# Mutations in an antibody Fv against a DUF3067 family protein

The target, a DUF3067 family protein from unclassified Synechococcales: MTGQAFHQLMLGKWGRSYDVQLRKTQGKIFVQIMWKFWGQASYPRGLEAHLEHLTEVGNYIQALGMVESFQAAVSQAKGHPRIGKAISIPLDVDLGDRASEWMLND

The starting Fv: VH: EVQLQESGPSLVKPSQTLSLTCSVTGVSITGQFGNWIRKFPGNKFEYMGYILDDFIDYYNPSLKSRISFTRDTSKNQFYLKLNSVTTEDTATYYCAIDKFKIWGAGTTVTVSS VL: DVVMTQSPVSLPVSLGDQASISCRSSQSLLDKKGNNNLHWFLQKPGQSPKLLIYKASKRASGVPDRFSGSGSGTDFTFKISRVEAEDLGVYFCFQTIKLPITFGGGTKLEIK

The site comprised a helix bearing Tyr60, Ala63 and Leu64, strand residues Lys24 and Ile29, and the C-terminal stretch from Leu95 to Asp106. Target residues carry no prefix here, while H: and L: mark the binder's heavy and light chains, each numbered sequentially. All structures and effects on binding came from computational prediction, not from experiment.

1. The modeled complex suggested that H:Asp53 to Ile, H:Lys101 to Arg and L:Leu99 to Val together tightened binding greatly over the start. H:Ile53 gave up a hydrogen bond to Tyr60 but still lay against it, plausibly suiting the ring better than a carboxylate had. H:Arg101 only grazed Asn105, and L:Val99 left Ser100 to brush Gly96 and Ala99. No single mutation could be credited, and all three were carried forward as the running best.

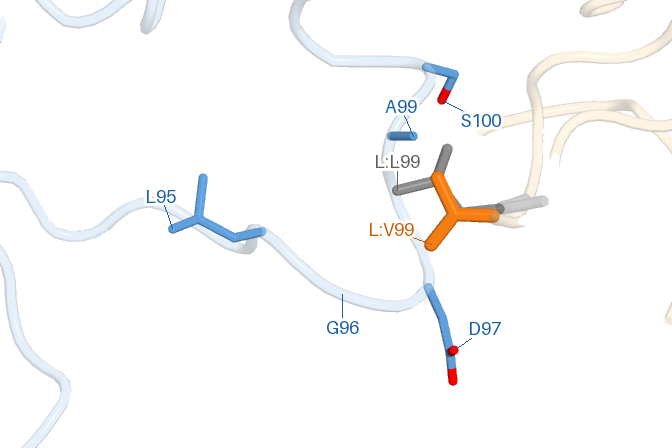
L:Leu99 to Val near Gly96, Ala99 and Ser100, with the old side chain gray, the new one orange and target residues blue. In every panel, a dashed line is a polar contact in that particular model; the discussion ignores those that don't recur across predictions.

2. Introduced into the running best, H:Ile56 to Leu, H:Asp57 to Ser and L:Asn37 to Val produced a predicted loss in binding. H:Leu56 kept Ile29 and Leu95 and added Leu64, H:Ser57 had no lasting contact, and L:Val37 stayed against Ser100. L:Lys55 lost its hydrogen bond to the Leu104 backbone, but otherwise the contacts explained little.

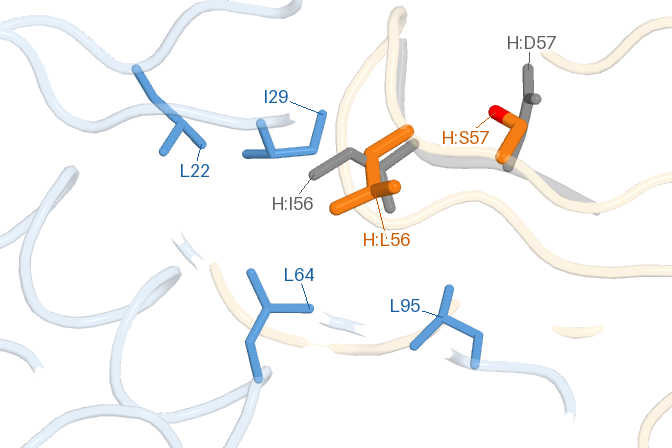
H:Ile56 to Leu and H:Asp57 to Ser, with Ile29, Leu64 and Leu95.

3. With H:Phe100 changed to Asp, the complex was predicted to form about as readily, and the running best stood. The ring had rested on Met103 and Leu104, whereas the aspartate found no steady partner. The binder shifted, bringing H:Phe33 and H:Tyr50 against Arg98, which may have compensated.

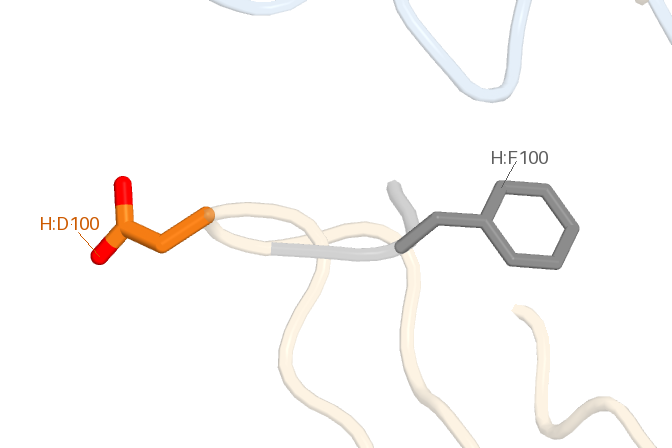
H:Phe100 to Asp, with the earlier binder superimposed on the new pose.

4. Due to H:Phe33 to Leu, the modeled interaction was severely undermined. In CDR-H1, the phenylalanine had spanned Ala63, Trp102 and Met103, but leucine reached only Trp102. A smaller aliphatic side chain apparently could not bridge the helix and the C-terminal stretch.

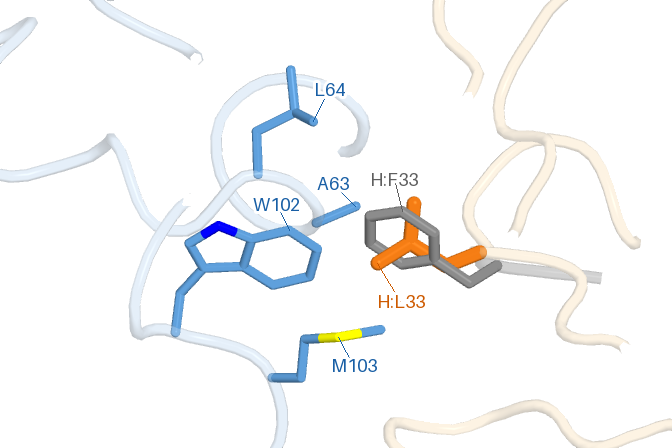
H:Phe33 to Leu, with Ala63, Leu64, Trp102 and Met103.

5. When H:Gly31 to Met was applied, predicted binding weakened sharply. Glycine had skimmed Asn59, Tyr60 and Ala63, and methionine pressed against the first two. However, H:Thr30 lost Tyr60, H:Phe33 lost Met103 and H:Leu52 lost Ala63, suggesting that the added bulk unseated its neighbors.

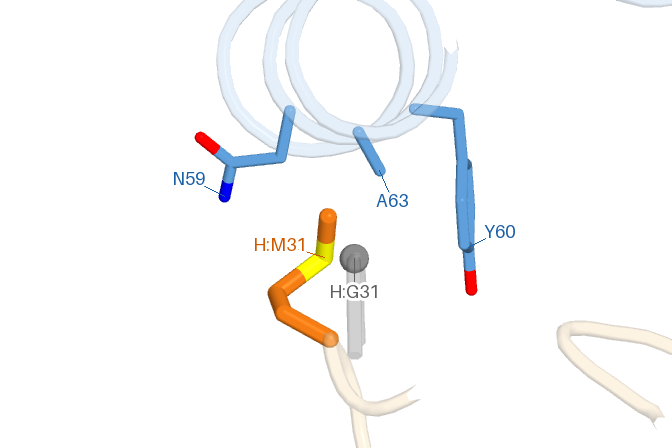
H:Gly31 to Met, with Asn59, Tyr60 and Ala63.

6. The model suggested that H:Leu52 to Val, H:Arg101 to Ala and L:Phe94 to Lys greatly loosened binding versus the running best. H:Leu52 had covered Tyr60, Ala63 and Leu64, while valine retained only Tyr60. H:Ala101 picked up Leu104, but L:Lys94 lost the phenylalanine's contact with that residue. Either loss of nonpolar packing could have contributed.

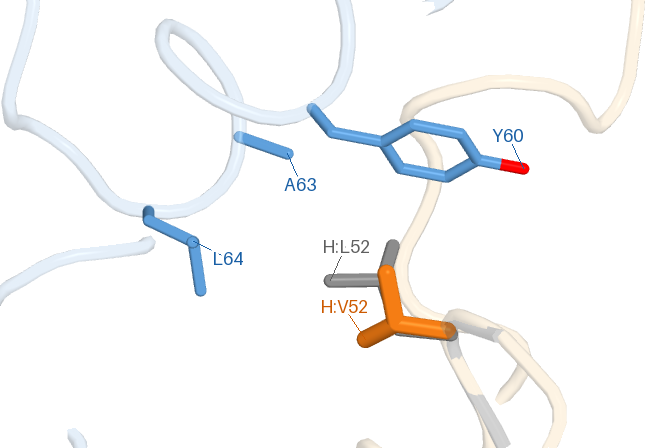
H:Leu52 to Val, with Tyr60, Ala63 and Leu64.

7. Placed in the running best, H:Leu52 to Asn, H:Ile56 to Val and L:Tyr54 to Trp produced a large loss in computed binding. The original residues had, respectively, covered the Tyr60 helix, touched Ile29 and Leu95, and hydrogen-bonded to Asp106. This mutant could not be positioned reliably, so its contacts were unknown, though a polar amide seemed ill suited to the helix's nonpolar face.

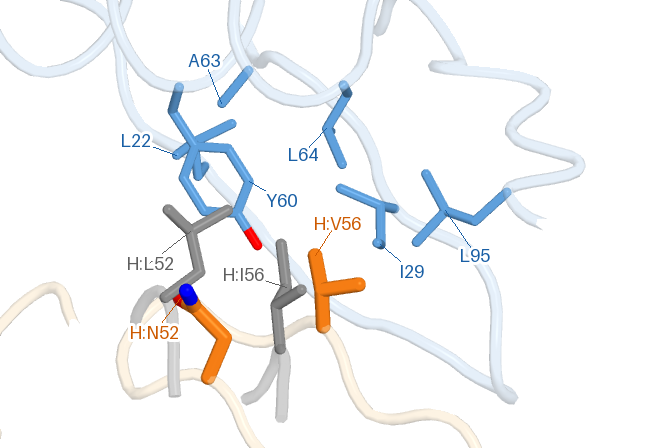
H:Ile56 to Val and H:Leu52 to Asn, with Ile29, Tyr60, Leu64 and Leu95.

8. With H:Thr30 changed to Gln, the complex was expected to form about as readily as before. Both side chains lay against Glu56 and Tyr60, so the position seemed to have room for a longer polar residue. The mutation was not kept.

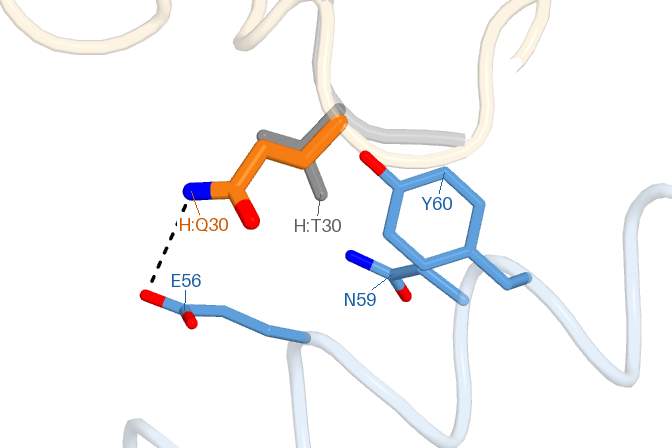
H:Thr30 to Gln, with Glu56, Asn59 and Tyr60.

9. Owing to H:Leu52 to Ser, H:Ile56 to Phe and L:Lys33 to Arg, the predicted interaction was badly undermined. No trustworthy arrangement of the complex emerged. Since L:Lys33 had made no stable contact, suspicion fell on the CDR-H2 pair, where aliphatic side chains at the interface became a small polar one and a bulky ring.

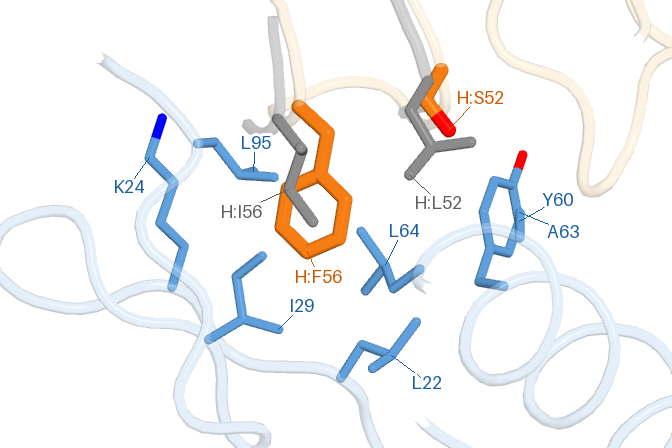
H:Ile56 to Phe and H:Leu52 to Ser, with Ile29, Tyr60, Leu64 and Leu95.

10. When H:Ile56 to Arg was applied alone, the computed hold on the target weakened greatly. The binder's placement was again uncertain. Isoleucine had sat against Ile29 and Leu95, a hydrophobic patch that probably could not accommodate a long, charged side chain.

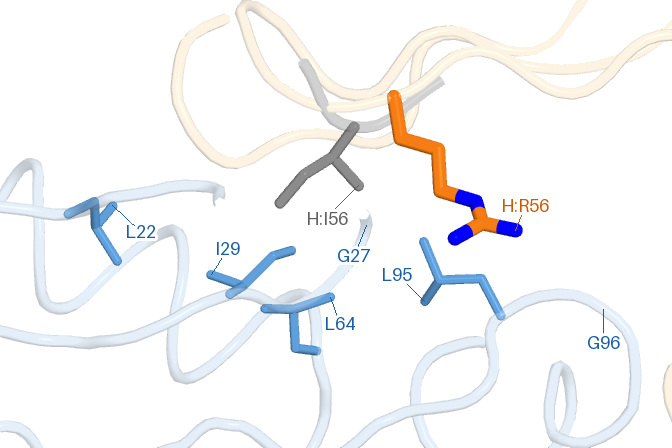
H:Ile56 to Arg, with Leu22, Ile29, Leu64 and Leu95.

11. The modeled complex indicated that H:Leu52 to Val by itself loosened binding greatly. As in mutant 6, valine kept Tyr60 but lost Ala63 and Leu64, while H:Phe33 came off Met103. This mutation was thus sufficient for a large predicted loss, probably because the shorter, beta-branched side chain lacked leucine's reach.

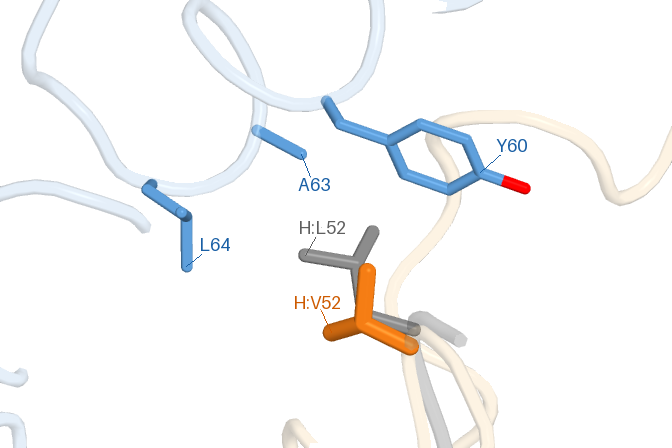
H:Leu52 to Val alone, with Tyr60, Ala63 and Leu64.

12. Introduced into the running best, H:Phe33 to Trp produced a predicted gain in binding. The indole kept Ala63 and Met103, exchanged Trp102 for Leu64, and hydrogen-bonded to the Ala63 backbone. Taken with mutant 4, this suggested that the position rewarded a broad aromatic surface, perhaps helped by a donor that phenylalanine lacks. This mutant became the running best.

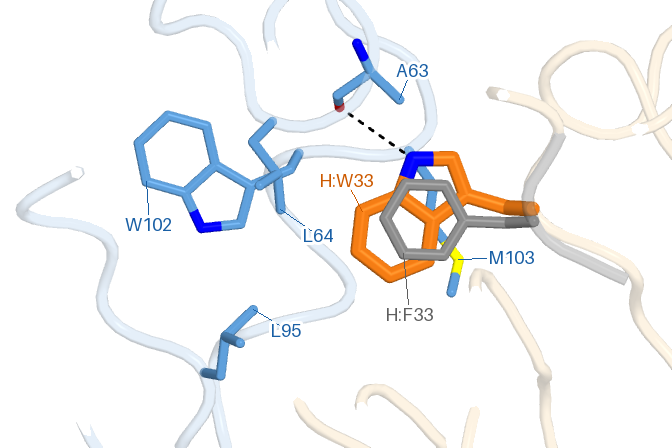
H:Phe33 to Trp, with Ala63, Leu64, Trp102 and Met103.

13. With H:Tyr50 to Phe, H:Lys99 to Asn and L:Tyr54 to Ile, the complex was predicted to form less readily. Both heavy-chain positions kept their packing, although the lysine's hydrogen bond to the Asn105 backbone gave way to one with the Met103 backbone. L:Ile54 lost the tyrosine's hydrogen bond to Asp106, and L:Lys58 lost its salt bridge there. A new bridge from H:Arg101 to Asp106 apparently did not make up the difference.

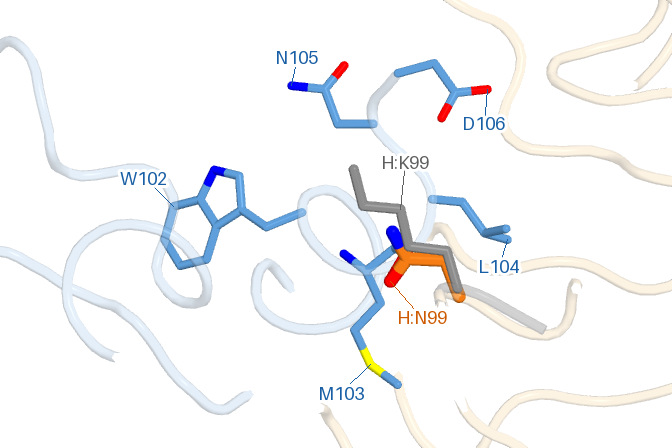
H:Lys99 to Asn, with Met103, Leu104, Asn105 and Asp106.

14. Due to H:Trp33 to Phe, H:Lys99 to Ile and L:Thr96 to Lys, the computed interaction was undermined. The new residues all still touched the target, but their predecessors' hydrogen bonds were gone: H:Trp33 to Ala63, H:Lys99 to Asn105, and L:Thr96 to Ser100 and Glu101. Reversing mutant 12 probably accounted for some of the loss, while the other mutations' shares remained unresolved.

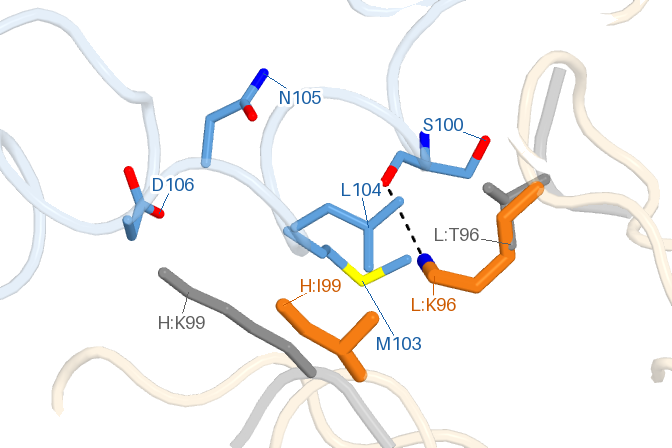
L:Thr96 to Lys and H:Lys99 to Ile, with Ser100, Met103, Leu104 and Asn105.

15. When L:Lys98 to His was applied, predicted binding weakened. This CDR-L3 lysine had only brushed Asp97 and Ser100, and histidine made no persistent contact. Yet the binder moved, taking H:Trp33 and H:Tyr50 off Met103 and H:Ile56 off Leu95. The local contacts did not explain the movement.

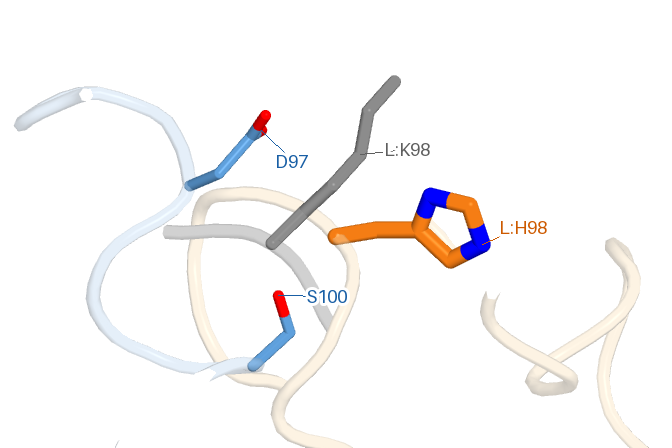
L:Lys98 to His, with Asp97 and Ser100.

The best design overall was mutant 12, predicted to bind far better than the start. It carried H:Phe33 to Trp, H:Asp53 to Ile, H:Lys101 to Arg and L:Leu99 to Val.

Its sequence: VH: EVQLQESGPSLVKPSQTLSLTCSVTGVSITGQWGNWIRKFPGNKFEYMGYILIDFIDYYNPSLKSRISFTRDTSKNQFYLKLNSVTTEDTATYYCAIDKFRIWGAGTTVTVSS VL: DVVMTQSPVSLPVSLGDQASISCRSSQSLLDKKGNNNLHWFLQKPGQSPKLLIYKASKRASGVPDRFSGSGSGTDFTFKISRVEAEDLGVYFCFQTIKVPITFGGGTKLEIK

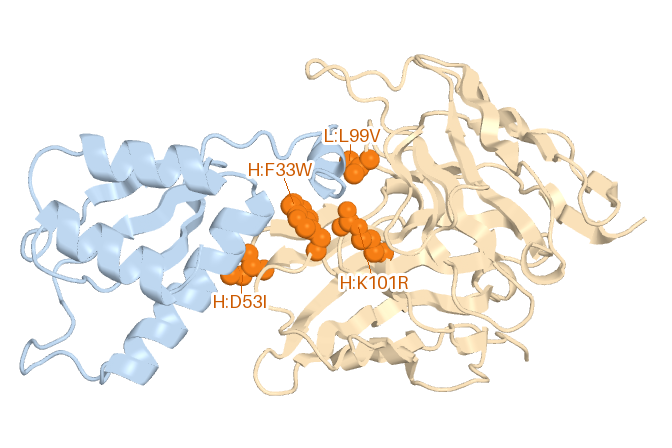
The final complex, with the target pale blue, the binder pale orange and side chains that differ from the start as orange spheres.

The predictions favored a closely fitted hydrophobic core from the heavy chain: a large aromatic, H:Trp33, between Ala63, Leu64 and Met103; the full reach of H:Leu52 along the Tyr60 helix; and aliphatic H:Ile56 against Ile29 and Leu95. Nonpolar H:Ile53 beside Tyr60 belonged to a favorable combination but was never tested alone. Along the target's C-terminal stretch, the favored design kept polar partners, with L:Thr96 at Ser100 and Glu101, H:Lys99 at Asn105, and L:Tyr54 and L:Lys58 at Asp106, although the evidence for these came from combined mutations. H:Thr30 and H:Phe100 each tolerated the one replacement tried. The predictions argued against shrinking H:Trp33 or H:Leu52, putting a long charged residue in place of H:Ile56, adding bulk at H:Gly31, or assuming that a peripheral residue such as L:Lys98 was free to change.